# Mutations in a minibinder against a nucleotide kinase

The target was a nucleotide kinase, possibly a single domain of it.

Target sequence: MLFDDIEAIEVIARSMTREQFKGYCLGNILKYRLRAGKKSELAFLEKDMAKAGFYGELFEKHKDKCYA

Starting binder sequence: SQAEQFRKLADAFSELADNHERYLKQNPNDKIAKERLKEYREIIKIFRALGNFAEKKENGDLDPEDIGFDEDYSDEDLEEAYEFFQELQEELRQ

All structures and effects on binding described here were computed by a predictive model, and none was measured.

1. The first variant carried F85L in the binder's third helix, where the phenylalanine rested against the target's L26 and L30. Predicted binding was essentially unchanged, and the starting design was retained. The leucine reached the same two residues while some contacts shifted elsewhere, which suggested that this nonpolar patch did not require an aromatic ring.

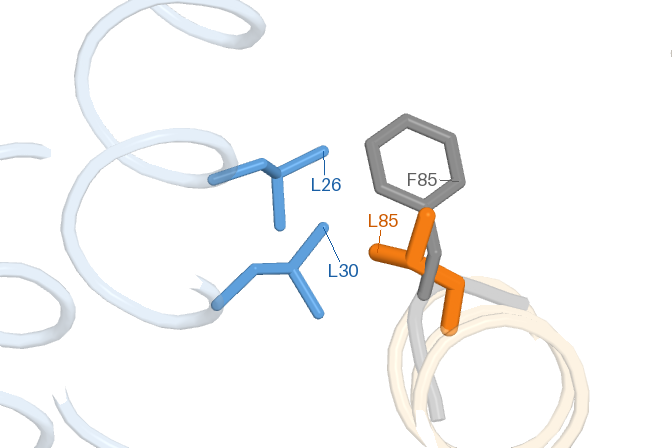
F85L beside target L26 and L30, with the old side chain in gray, the new one in orange and target residues in blue. Throughout, dashed lines are the polar contacts of just the one model drawn; the text counts only contacts that most of the models share.

2. R93Q replaced an arginine in the binder's tail that lay close to another positive charge, the target's K22. The mutation made little difference to modelled binding and was not kept. The glutamine found no lasting partner. Any repulsion it relieved was probably small, as is common for exposed charges on a loop.

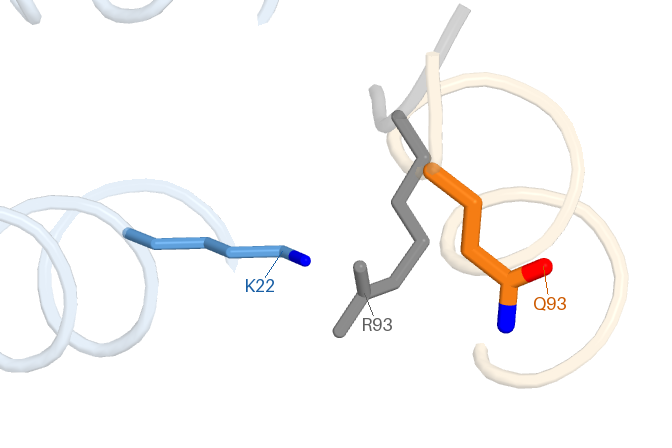
R93Q, shown with target K22.

3. Q89G removed a side chain near the end of the third helix that only grazed the target's L26. It was predicted to diminish binding and was dropped. The binder could no longer be placed reliably on the target. So slight a contact hardly explained this; more likely, the flexibility of glycine weakened the end of the helix.

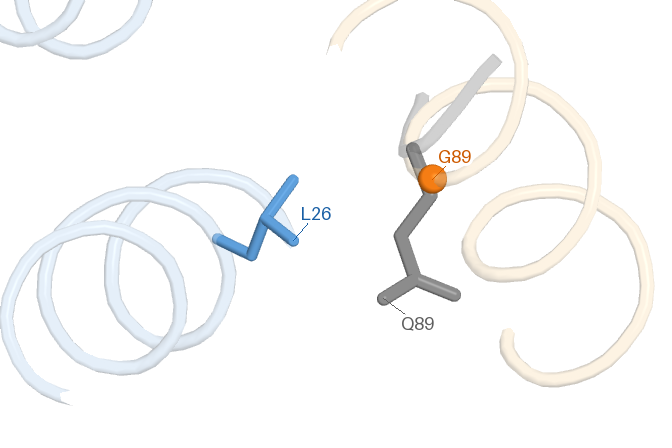
Q89G near target L26.

4. F84L altered a third-helix residue that lay against the target's I29, L30 and R33. The model predicted a boost in binding, and this variant became the best design so far. The leucine held on to L30 and R33 but gave up I29. No new contact accounted for the gain, although the smaller side chain may have let the helix settle more comfortably.

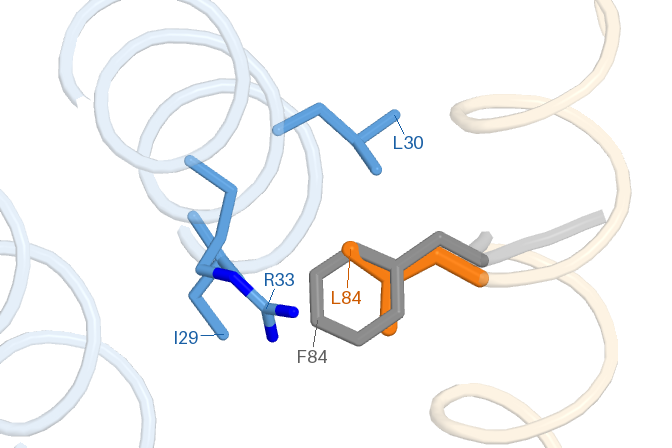
F84L with target I29, L30 and R33.

5. In the second helix, I43Q replaced an isoleucine that sat on the target's Y24 and G27. Predicted binding diminished, so the isoleucine stayed. No dependable bound arrangement emerged. Glycine leaves the surface of a helix open to close packing, and a polar amide there would probably have lost its water without finding adequate hydrogen bonds in return.

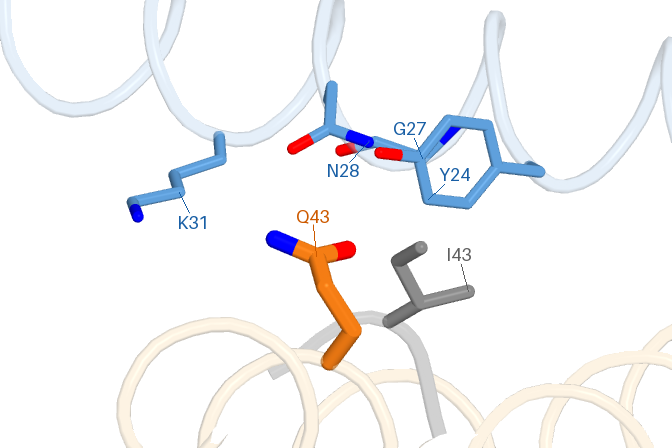
I43Q among target Y24, G27, N28 and K31.

6. This variant combined F13M, E42Y and L84R. The binder's F13 had touched target M16, G23 and Y24, its E42 had formed a salt bridge with K31, and its L84 had met L30 and R33. Together the mutations were predicted to diminish binding, and none was kept. M13 lost M16, Y42 leaned on K31 without the charge pairing, and R84 brought a positive charge close to R33. Poorer electrostatics was a plausible cause, though no mutation could be singled out.

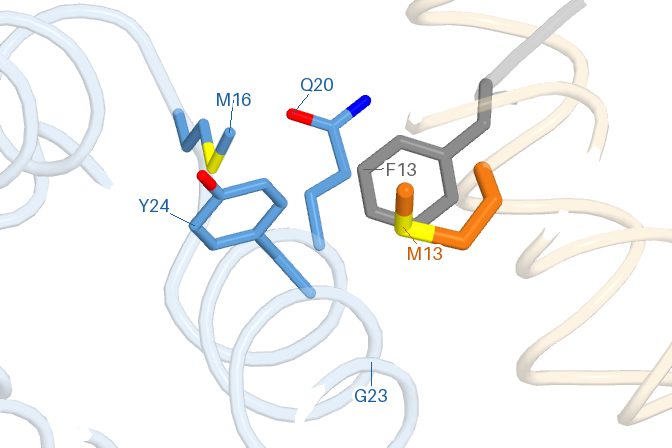
F13M with target M16, Q20, G23 and Y24.

7. I43M, L50F, D77E and L88M were made together. On the binder, I43 had covered target Y24 and G27, L50 had brushed L30, D77 had touched L34 and paired with K38, and L88 had met L26 and I29. Computed binding diminished and the set was discarded. The complex was too uncertain to reveal new contacts. Reshaping three nonpolar side chains at once may have spoiled the fit.

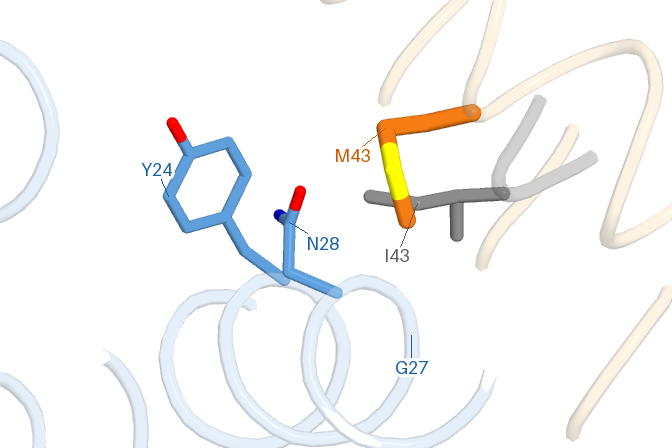
I43M beside target Y24, G27 and N28.

8. L9I, A81H and L84A changed three binder residues: L9 lay at the fringe of target E19 and G23, A81 touched L30, and L84 touched L30 and R33. The combination was predicted to diminish binding greatly and was rejected. It gave no well-defined complex. A bulky histidine in a tight space and an alanine too short to replace leucine could both have disturbed the packing around the target's L30.

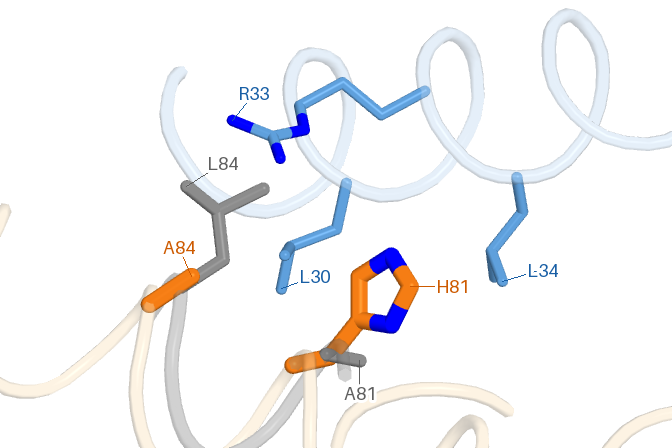
A81H and L84A with target L30, R33 and L34.

9. F47I replaced a second-helix ring that lay across the target's G23 and G27. Modelled binding diminished sharply, and the mutation was set aside. The binder's position on the target became uncertain. These glycines, one helical turn apart, offered a flat stretch of exposed backbone that a ring could probably cover far better than a shorter, branched side chain.

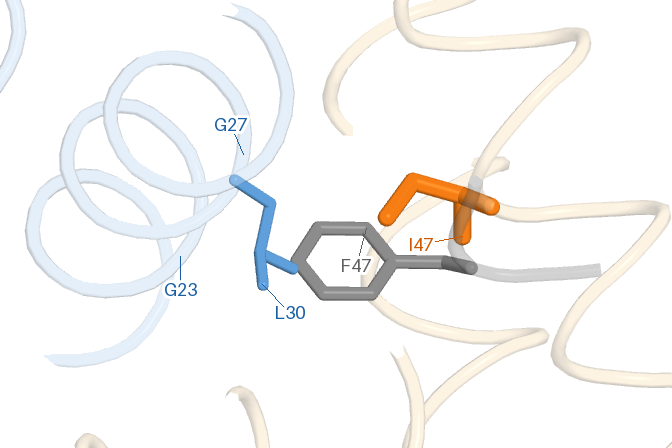
F47I with target G23, G27 and L30.

10. F47Y added a hydroxyl to the same ring over target G23 and G27. Binding was predicted to stay about level, so phenylalanine remained. The tyrosine preserved the packing and formed hydrogen bonds to the backbone of both glycines. These bonds may only have repaid the cost of burying the hydroxyl, leaving the ring as the important feature.

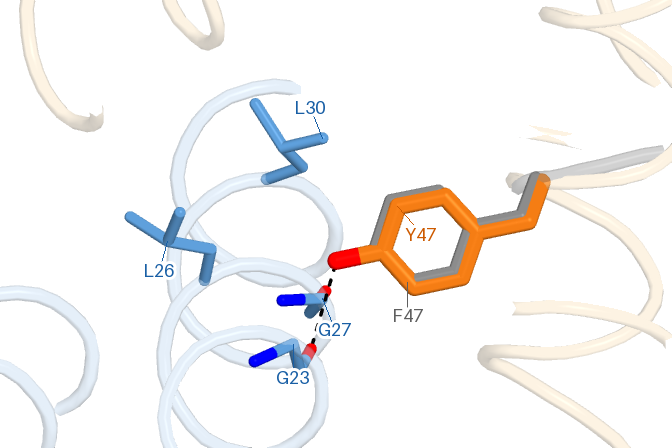
F47Y with target G23, L26, G27 and L30.

11. F13Y, R36W, E42Y and I43L came as a group. Binder F13 had contacted target M16, G23 and Y24, while R36 had touched I12, E42 had paired with K31, and I43 had covered Y24 and G27. There was no appreciable change in predicted binding, and the group was not adopted. Y13 hydrogen-bonded to the target backbone at Q20 and Y24, as did Y42 at G27 and K31. W36 reached A8 as well as I12, and L43 kept the isoleucine's partners. These gains may have been offset by the loss of the salt bridge and of packing by the binder's I46 and Y73.

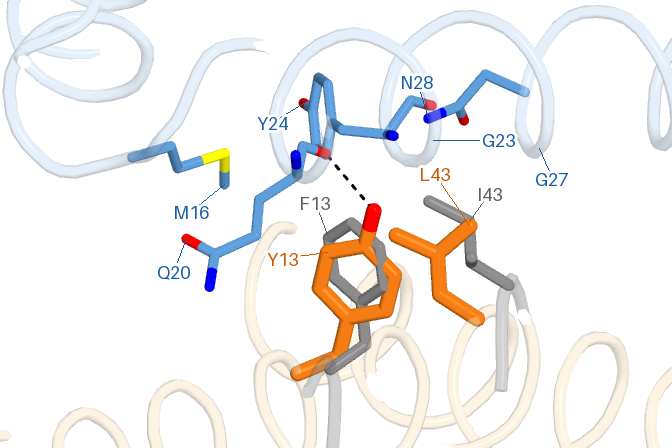
F13Y and I43L with target M16, Q20, G23, Y24, G27 and N28.

12. The next variant contained L9I, L50K and L92D. The binder's L9 had only skimmed target E19 and G23, and its L50 had skimmed L30, whereas L92 in the tail rested on L26 and F59. Predicted binding was severely diminished, and all three leucines stayed. No trustworthy placement was found. Putting charges into nonpolar surroundings was a likely cause, although the effects could not be separated.

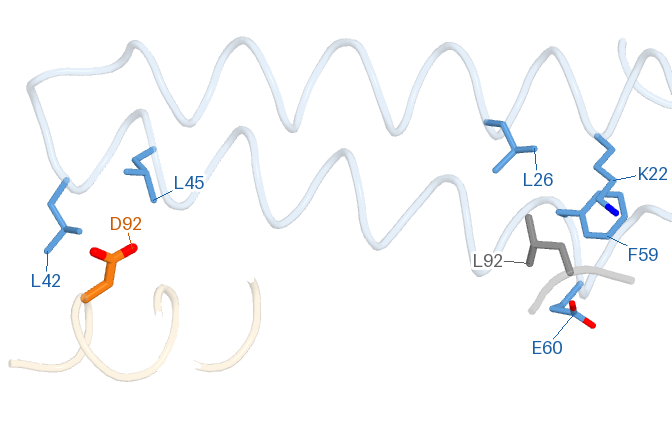
L92D, with the variant laid onto the earlier design's pose, near target K22, L26, F59 and E60.

13. Q94N shortened the binder's terminal residue, which had made only glancing contact with target R18 and K63. It was predicted to boost binding and joined F84L in the best design so far. The asparagine settled against R18. With one less methylene, it perhaps allowed the tail to lie closer to the target.

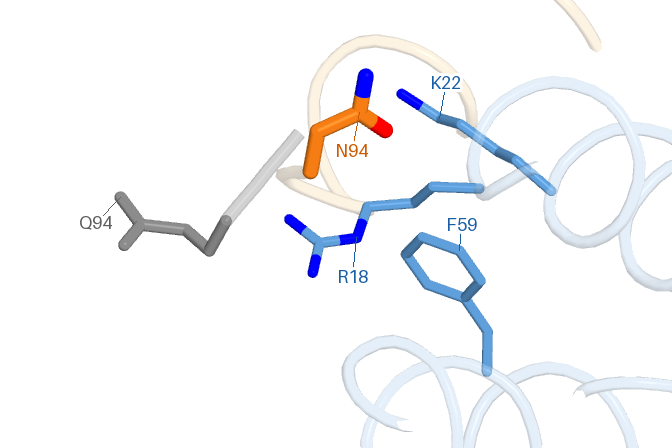
Q94N, with the old binder laid onto the new pose, near target R18, K22 and F59.

14. I46L, Q89S and L92K were tried together. Binder I46 had lain against target L30 and K31, the backbones of Q89 and L92 had hydrogen-bonded to target K22, and L92 had also touched L26 and F59. The model predicted diminished binding, and the variant was dropped. L46 retained only L30, K92 retained only F59, and S89 was left with faint contacts. The tail also lost its hold on target R18 and K63, so a general loosening of this end may have been responsible.

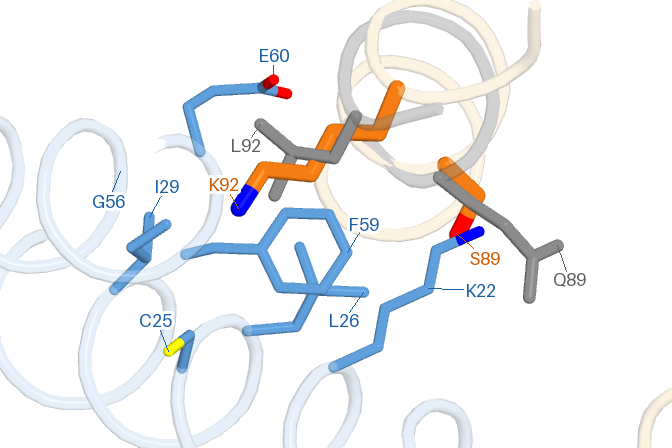
L92K and Q89S with target K22, L26, I29 and F59.

15. This variant brought together L9Y, R36F and Q89S. Previously, binder L9 had scarcely reached target E19 and G23, R36 had touched I12, and the backbone of Q89 had bonded to K22. Computed binding received a boost, and all three mutations entered the best design so far. Y9 lay against E19 and G23 and hydrogen-bonded to E19, F36 spread over target A8, I9, I12 and Y24, and S89 kept the backbone bond. The two rings plausibly covered underused surface, but neither was tested alone.

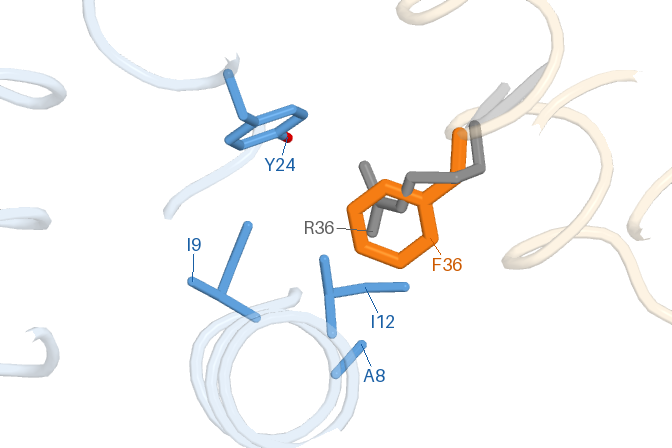
R36F with target A8, I9, I12 and Y24.

16. L92Y enlarged the tail residue that rested on target L26 and F59 and bonded to K22 through its backbone. The mutation was expected to diminish binding and was not retained. The tyrosine additionally reached target I29, but the backbone bonds from binder positions 89 and 92 to K22, and from R93 to K63, disappeared. Accommodating the ring seemed to displace the tail.

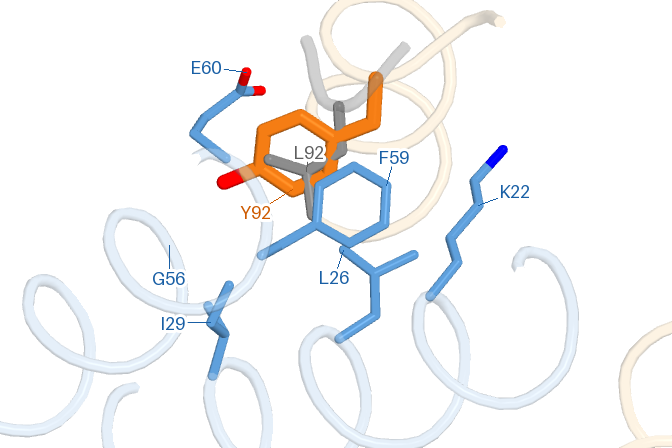
L92Y with target K22, L26, I29 and F59.

17. Y9L, A81L, S89P and N94Q were introduced at once. Binder Y9 had engaged target E19 and G23, A81 had touched L34, and the backbones of S89 and N94 had bonded to K22 and R18, respectively. Binding was predicted to diminish steeply, and the variant was discarded. L9 lost the hydrogen bond to E19, L81 added target L30, P89 had no stable contact, and Q94 switched to K22. Proline, which lacks a backbone amide hydrogen, may have distorted the helix, though the two reversions could also have contributed.

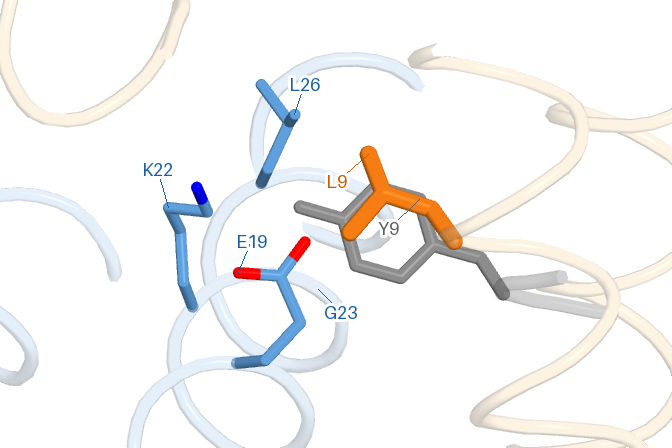
Y9L with target E19, K22, G23 and L26.

18. F13M, L16H, F47Y and D77E spanned all three helices. Binder F13 had touched target G23 and Y24, L16 had grazed M16, F47 had met L26 and G27, and D77 had formed a salt bridge with K38. The set was predicted to boost binding and was carried into the best design so far. M13 kept Y24, H16 lay against S15 and M16, Y47 bonded to the backbone of G23 and G27, and E77 preserved the salt bridge. Binder A12 and I43 also gained target Q20 and N28, respectively. Since F47Y alone had been neutral earlier, the gain probably depended on the other mutations or on their combination.

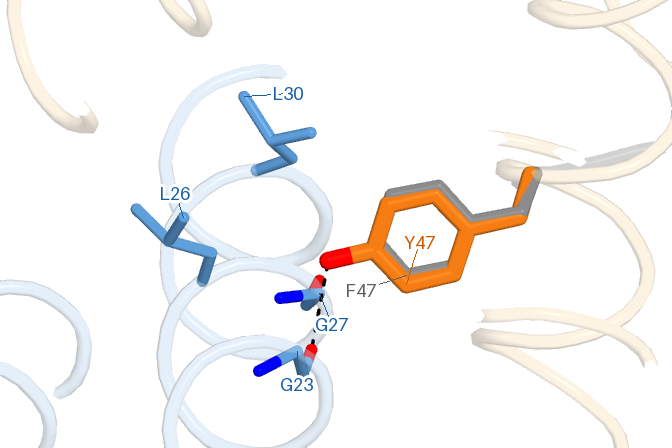
F47Y beside target G23, L26, G27 and L30.

19. I46V trimmed a second-helix residue that contacted target L30 and K31. Modelled binding diminished, and isoleucine was retained. The valine kept both partners and added target L34, while the binder's E39 stopped packing against Y24. The contacts did not clearly explain the result.

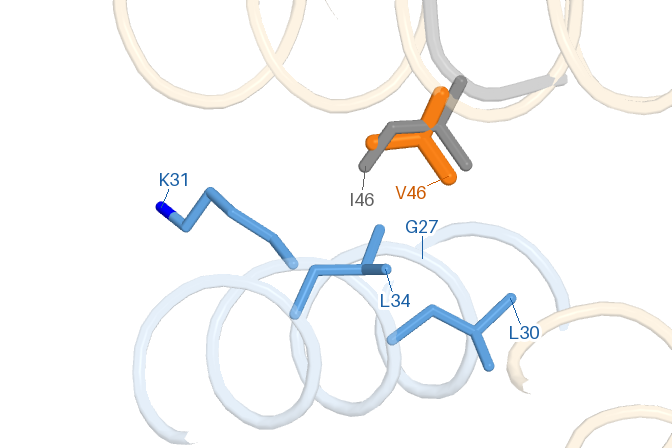
I46V with target G27, L30, K31 and L34.

The best design overall was variant 18, which carried L9Y, F13M, L16H, R36F, F47Y, D77E, F84L, Q89S and Q94N. Its interface was modelled with confidence, and it was predicted to bind far better than the starting design.

Final binder sequence: SQAEQFRKYADAMSEHADNHERYLKQNPNDKIAKEFLKEYREIIKIYRALGNFAEKKENGDLDPEDIGFDEDYSDEELEEAYELFQELSEELRN

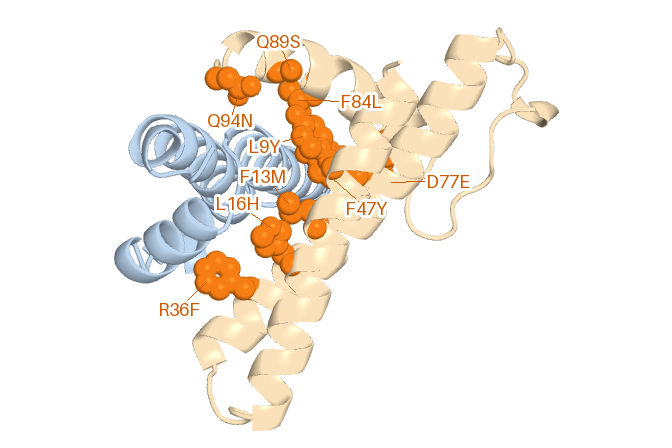
The whole final complex, with the target in pale blue, the binder in pale orange and side chains that differ from the start as orange spheres.

The predictions favored a binder that closely covered the target's helical face from G23 to L34. At its center, this meant phenylalanine or tyrosine at binder position 47, over G23 and G27, with isoleucines at 43 and 46. Along the target's L26, I29 and L30, they favored leucine at binder positions 84, 88 and 92, and accepted either phenylalanine or leucine at 85.

Around this core, the favored design placed aromatic rings at binder positions 9 and 36, against target E19 and the patch around I12, and methionine and histidine at 13 and 16, although these were supported only in combinations. Acidic residues at binder positions 42 and 77 paired with target K31 and K38, and binder E39 hydrogen-bonded to Y24 and Y55. The tail offered its backbone to target K22 and K63 and ended in an asparagine against R18.

Single mutations in the binder argued against glutamine at 43, valine at 46, isoleucine at 47, glycine at 89 and tyrosine at 92. With less certainty, combined mutations argued against proline at 89, charges at 50 or 92, and a positive charge facing the target's R33. Added contacts brought no predicted benefit in several variants that also gave up existing packing or hydrogen bonds.